# Swapping side chains on a minibinder for a PadR domain

Our target is a transcription regulator PadR N-terminal domain-containing protein from the Bacteroidota/Chlorobiota group.

Target sequence: MRTLTKLEEYVLLAILNLKENAYLVTIQEFLDKQAYNPLSFGTLHVLLRRLEHAELIKHYVGEATSKRGGKAIKYYELTKLGIEALKEIEKVNSAMWINFSELV

Starting binder, 87 residues: MPPPPPPSPRRQLMQQIRQKFMDLIELAPDDDDITEDSAEDAQGRFFDIASTIIQRFPESPEAKQEAYQEALEFFEILLEERRRRRQ

Computed backbone of the complex, before any changes:
């Protein structure tokens, strides 16, 4: 398994934080609010497809479409693999940052 | 009998997106590879075009999401039509 880019990591974290409200528009808004290098919708769409192909996320279609009579929204959630990837990243980061606060 | 109402703002938005996609695909050079192995990147570019229209509307995040999903479906139809015409 290759190392995730920082952007891929942040998309996974956005989905995790959004819980059952993670879809293209809310993910983009979440990342923009965190001031992390705002993504275009096109770039984010491509990244979500790649992360799903890698089985780090999966989608589901919401059943509650009667609010506006429109299309069911495509939601995302982390898979077990996606969660494990984030855990490994956090573990490595903790090890590399172990004395940061003491040294600065 | 009263005249039919004008299209809703949402229907007008989707028609603008559809027209923009049709114009761009029709103007694309024959040697443009938007219908080949780079279809993933082409979807990204067309989503960015759609976003210039969708993000201007004072719609909820859910309504904007629905518009993006409709735009993607239409884009896939246009790509399939272009592939058939080129073969």

Every structure and every effect on binding here comes from computation, and none has been measured.

## Glutamate 66 to glutamine, glutamate 70 to glutamine

These two binder swaps give a large predicted loss against the starting design, our reference. Gln66 stays against the target's Gly70 and hydrogen-bonds to the Lys71 backbone, but Gln70 lets go of that lysine. Removing two negative charges beside a lysine may be costly. We keep neither swap.

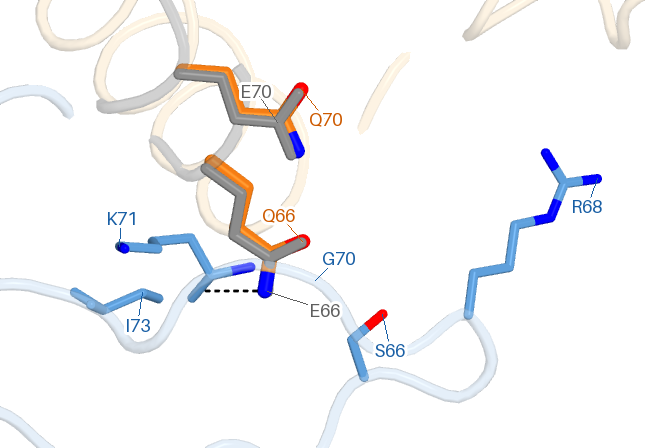
Glutamates 66 and 70 to glutamine near target Gly70 and Lys71, with old side chains gray, new ones orange and target residues blue. The close-ups each come from a single predicted structure, whose polar contacts are dashed; the description keeps to bonds found in a majority of the models.

## Glutamine 55 to aspartate, lysine 64 to arginine

This candidate comes out as a predicted loss. Arg64 gains a salt bridge to the target's Glu29, but the short, charged Asp55 only grazes target Phe41, and binder Tyr68 leaves target Leu24. The lost packing probably outweighs the new charge pair.

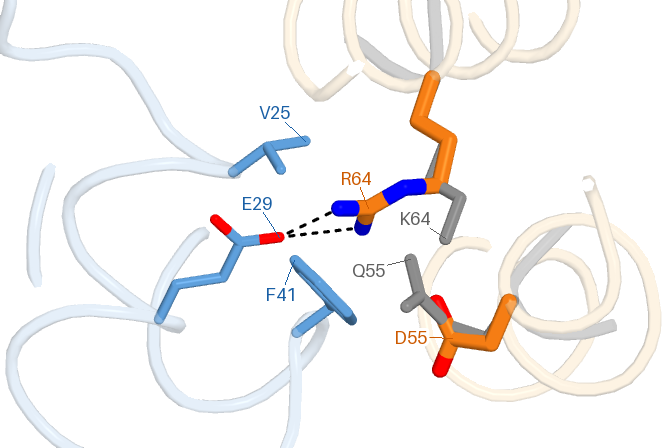
Lysine 64 to arginine and glutamine 55 to aspartate, with target Val25, Glu29 and Phe41.

## Glutamine 43 to valine, tyrosine 68 to phenylalanine

Here we get a predicted loss. Valine touches the target's His45 but cannot make glutamine's hydrogen bond to it. Phe68 keeps target Val25 and Phe41 while losing Leu24. Either swap could be responsible.

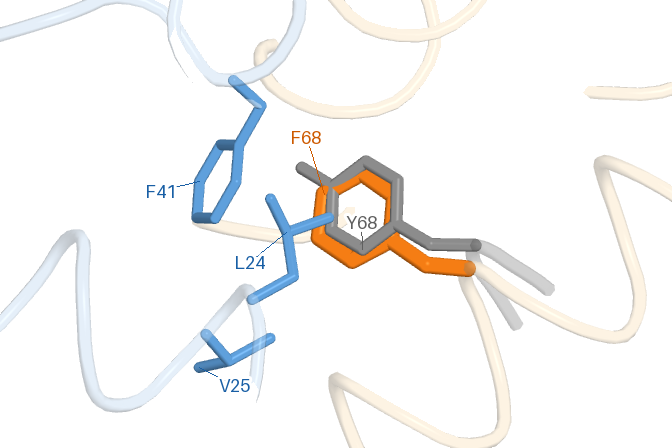
Tyrosine 68 to phenylalanine, with target Leu24, Val25 and Phe41.

## Alanine 63 to glutamate, tyrosine 68 to leucine

A predicted loss follows. Position 63 stays clear of the target either way. Tyr68 spans the target's Leu24, Val25 and Phe41, whereas leucine reaches only Phe41, so poorer coverage of this hydrophobic patch is the likely cause.

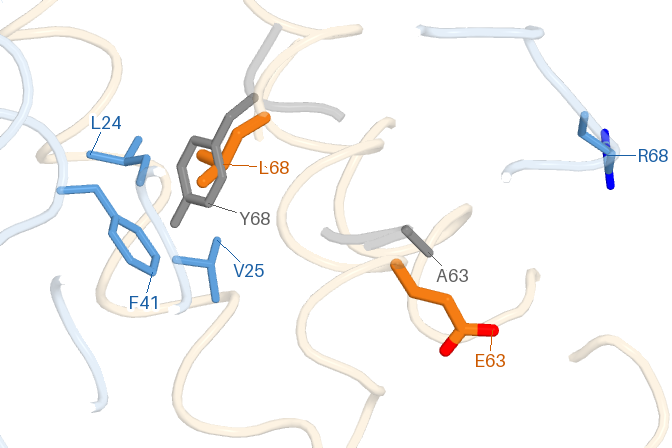
Tyrosine 68 to leucine and alanine 63 to glutamate, with target Leu24, Val25, Phe41 and Arg68.

## Aspartate 48 to tyrosine, glutamate 66 to aspartate

The predicted loss is large, and the binder can no longer be placed reliably. In the reference, Asp48 hydrogen-bonds to the target's Ser40 and the Gly42 backbone, a job that may not suit a bulky ring. Shortening Glu66, beside target Gly70 and Lys71, could also contribute.

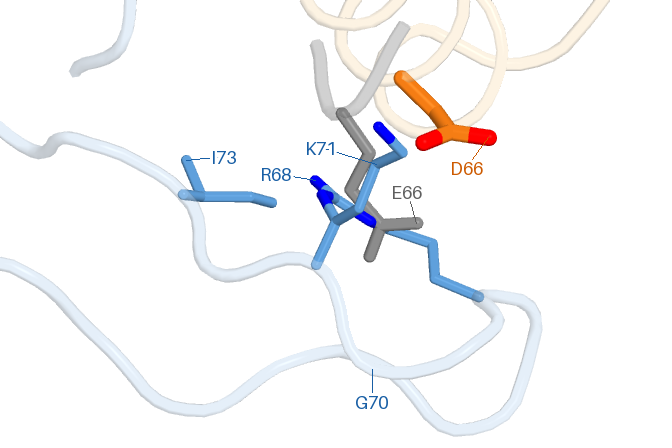
Glutamate 66 to aspartate, with target Arg68, Gly70, Lys71 and Ile73.

## Proline 61 to arginine, glutamate 66 to glutamine

This pair brings a predicted gain. Proline touches only the target's Tyr23. Arginine adds Val25 and a salt bridge to Glu29, which plausibly offsets its closeness to the positive Lys33. Gln66 again bonds to the target's Lys71 backbone, so it is tolerated here, shifting suspicion for the earlier loss toward Gln70. Both swaps enter the reference, though we cannot divide the credit.

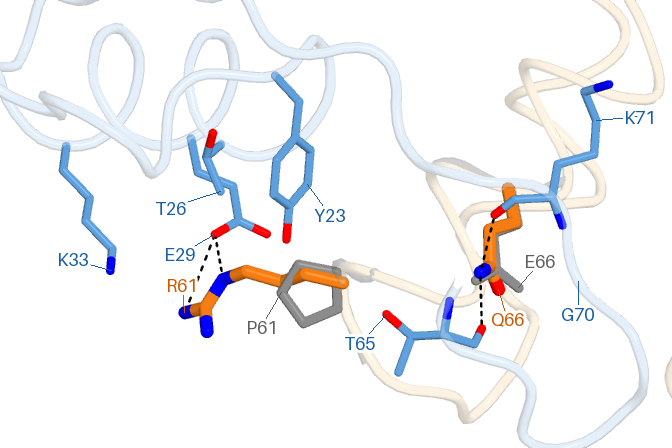
Proline 61 to arginine and glutamate 66 to glutamine, with target Tyr23, Glu29, Lys33, Gly70 and Lys71.

## Glutamate 62 to arginine, glutamine 69 to phenylalanine

Against our new reference, we see a large predicted loss, with no dependable docking. Gln69 hydrogen-bonds to the target backbone at Ala72 and Lys74, which a phenylalanine side chain cannot do. The charge reversal at 62, beside target Ile73, may add to the damage.

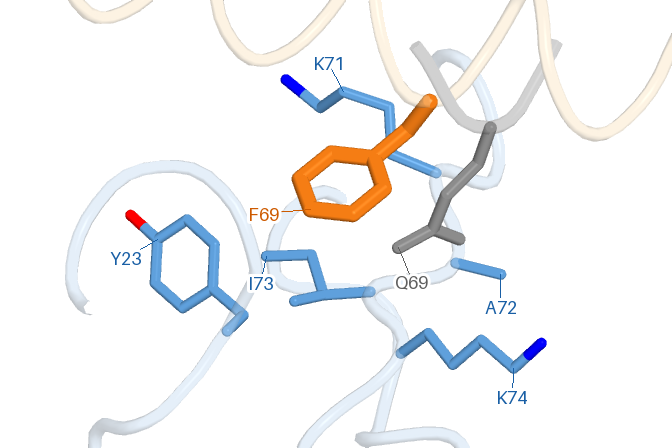
Glutamine 69 to phenylalanine, with target Tyr23, Lys71, Ala72, Ile73 and Lys74.

## Glutamine 55 to histidine, glutamate 70 to leucine

The result is a large predicted loss and an uncertain placement. In the reference, Gln55 rests on the target's Phe41 and Glu70 on its Lys71. Leucine removes an acid beside that lysine, as Gln70 did, but we have no new contacts to test that explanation.

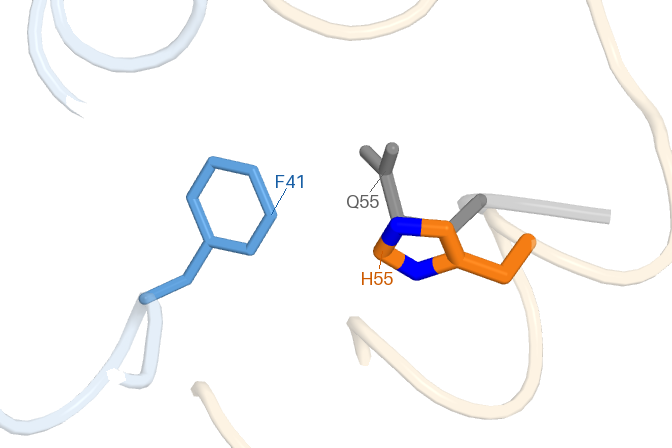
Glutamine 55 to histidine, with target Phe41.

## Glutamine 55 to tyrosine, glutamate 59 to glutamine

These swaps yield a predicted loss. Tyr55 still meets the target's Phe41, and loop position 59 has no lasting contact before or after. Binder Gln65 slips off target Leu24, but otherwise the contacts explain little.

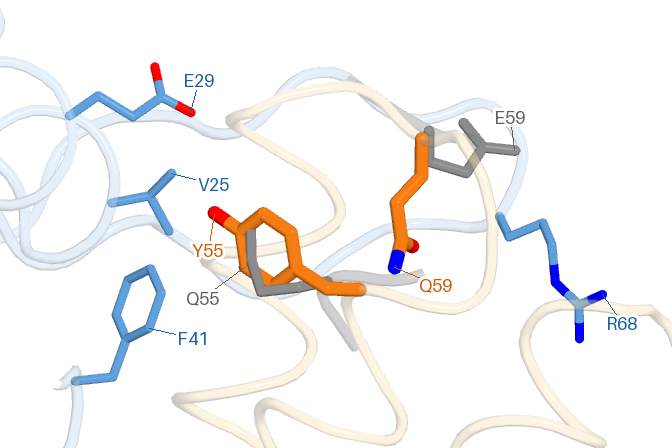
Glutamine 55 to tyrosine and glutamate 59 to glutamine, with target Val25, Glu29, Phe41 and Arg68.

## Aspartate 48 to valine, glutamate 62 to serine

We get a large predicted loss, and the binder's position is unresolved. Valine cannot supply Asp48's hydrogen bonds to the target's Ser40 and Gly42, while serine offers less surface than Glu62 for target Ile73. Both are reasonable suspects.

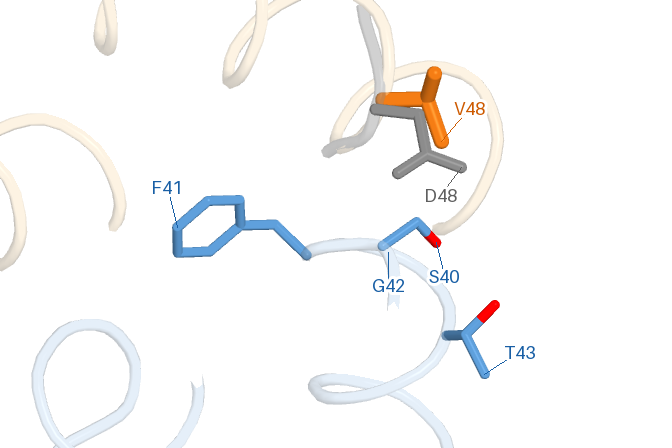
Aspartate 48 to valine, laid onto the earlier design's pose, with target Ser40, Phe41, Gly42 and Thr43.

## Glutamate 40 to glycine, glutamine 55 to arginine

This candidate shows a predicted loss. Glycine gives up the salt bridge to the target's Arg50 and most of the contact with Val46, while Arg55 leaves target Phe41. A new bridge from binder Glu36 to target Arg49 apparently cannot compensate.

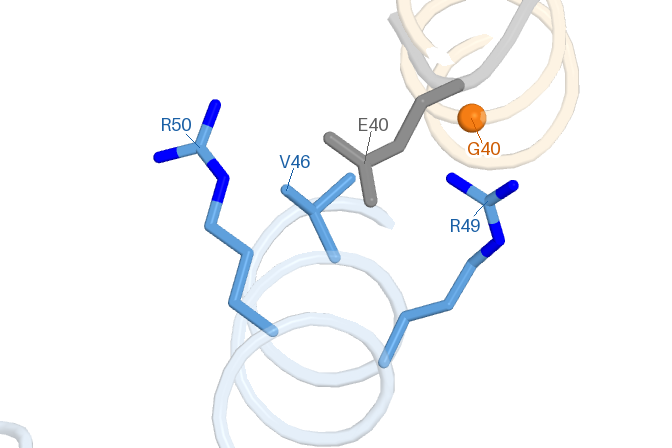
Glutamate 40 to glycine, with target Val46, Arg49 and Arg50.

## Glutamate 40 to aspartate, aspartate 41 to isoleucine

Together these give a predicted gain. Glu40 forms a salt bridge with the target's Arg50, while the shorter Asp40 pairs with both Arg49 and Arg50 and still touches Val46. That may explain the gain, since position 41 makes no persistent contact in either model, but neither swap is tested alone. We carry both forward.

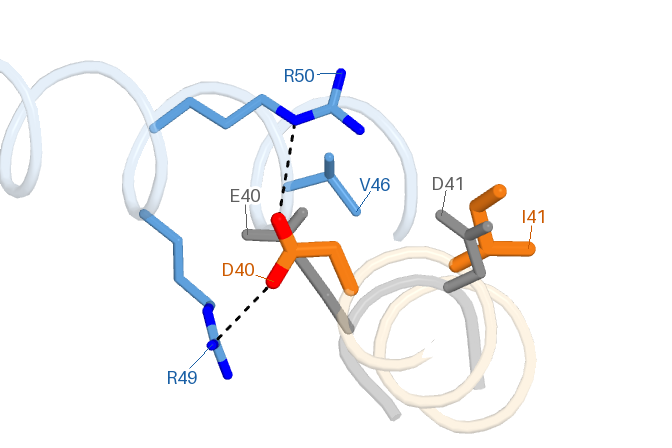
Glutamate 40 to aspartate and aspartate 41 to isoleucine, with target Val46, Arg49 and Arg50.

## Methionine 1 to histidine, phenylalanine 47 to leucine

The outcome is a predicted gain, which the contacts do not explain. Position 1 stays off the target, and Leu47 keeps the target's His45 but loses Leu24. Binder Asp40 settles against target Arg49 and drops its bridge to Arg50, while binder Gln43 leaves Arg49. Both swaps join the reference.

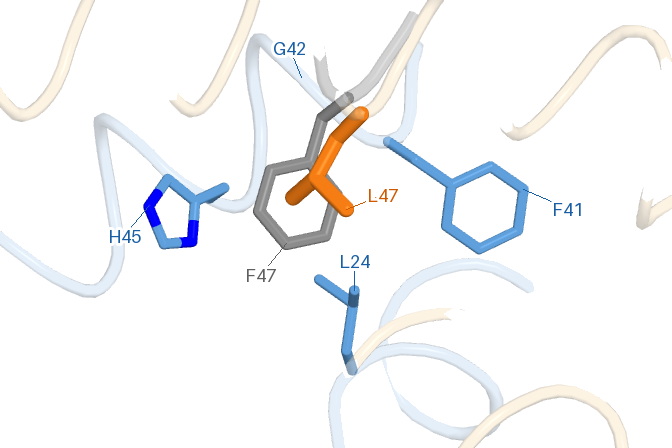
Phenylalanine 47 to leucine, with target Leu24, Phe41, Gly42 and His45.

## Tyrosine 68 to histidine, glutamine 69 to aspartate

Here the predicted loss is large. His68 holds the target's Leu24 and Phe41 but misses Val25. Asp69 loses both backbone hydrogen bonds and only brushes target Ala72, Ile73 and Lys74, probably because it is shorter and lacks glutamine's amide donor. Extra packing by binder Leu47 and Gln65 does not rescue the candidate.

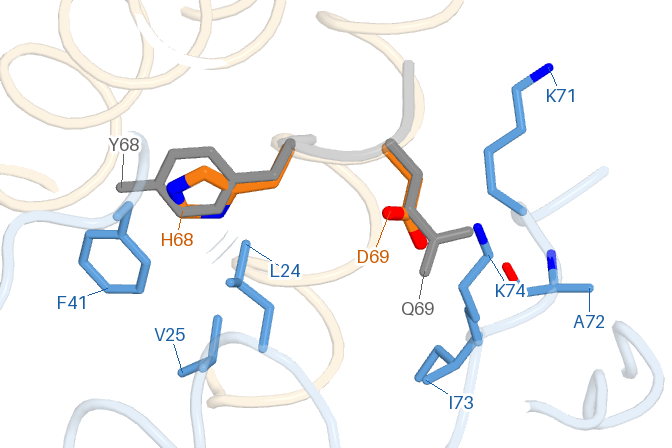
Glutamine 69 to aspartate and tyrosine 68 to histidine, with target Leu24, Val25, Phe41 and Lys71 through Lys74.

## Aspartate 48 to glutamate, tyrosine 68 to glutamine

A large predicted loss results, with no trustworthy model of the complex. In the reference, Asp48 bonds to the target's Ser40 and the backbone of Phe41 and Gly42. Glutamate keeps the charge but may be too long for that geometry. Gln68 also removes the ring from the target's hydrophobic patch.

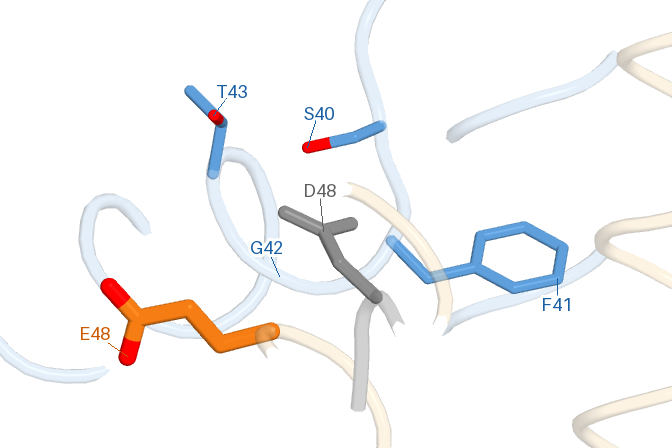
Aspartate 48 to glutamate, with target Ser40, Phe41, Gly42 and Thr43.

## Glutamine 55 to leucine, glutamine 65 to leucine

This pair produces a large predicted loss and leaves the docking in doubt. Gln65 lies among the target's Tyr23, Val25 and Ile73, but it also hydrogen-bonds to the backbone of Leu24 and Val25. Leucine cannot, which may matter more than its hydrophobicity. Leu55, replacing a contact with target Phe41, could share the blame.

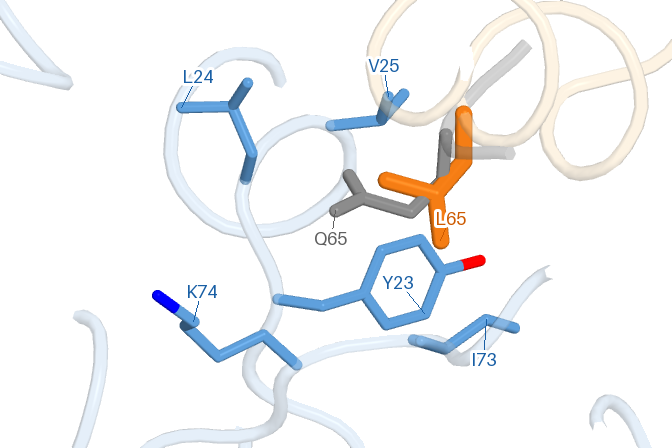
Glutamine 65 to leucine, with target Tyr23, Leu24, Val25, Ile73 and Lys74.

## What this target wants

Our best design carries His1, Asp40, Ile41, Leu47, Arg61 and Gln66. It shows a large predicted gain over the start, with a confidently modelled interface in which Ile41 now touches the target's Val46.

Final binder: HPPPPPPSPRRQLMQQIRQKFMDLIELAPDDDDITEDSADIAQGRFLDIASTIIQRFPESREAKQQAYQEALEFFEILLEERRRRRQ

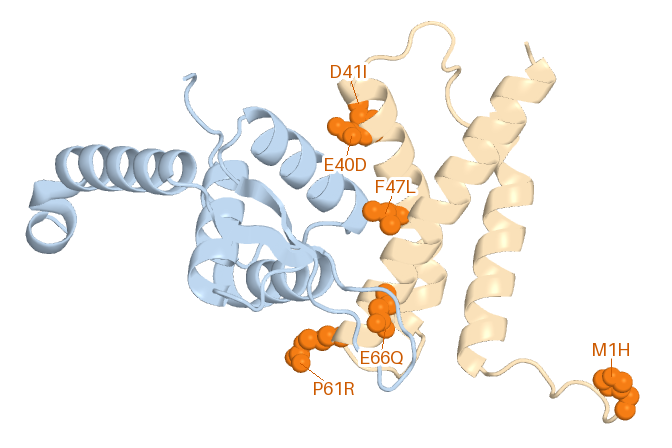
The final complex, target pale blue and binder pale orange, with side chains that differ from the start as orange spheres.

Because swaps come in pairs, our lessons about single positions are inferences. The predictions favor polar side chains that reach the target's backbone: binder Asp48 at target residues 40 to 42, Gln65 at Leu24 and Val25, and Gln69 at Ala72 and Lys74. They favor binder Tyr68 across the target's Leu24, Val25 and Phe41, with Gln55 beside Phe41, and Gln43 and Leu47 against His45.

Around these, the predictions favor complementary charges: binder Asp40 at target Arg49, Arg61 at Glu29, and Glu70 and Glu73 at Lys71. What they disfavor is changing the length or chemistry of the backbone-bonding residues 48, 65 and 69, shrinking Tyr68, replacing Gln55 or Glu62, or stripping the acid from position 40 or 70.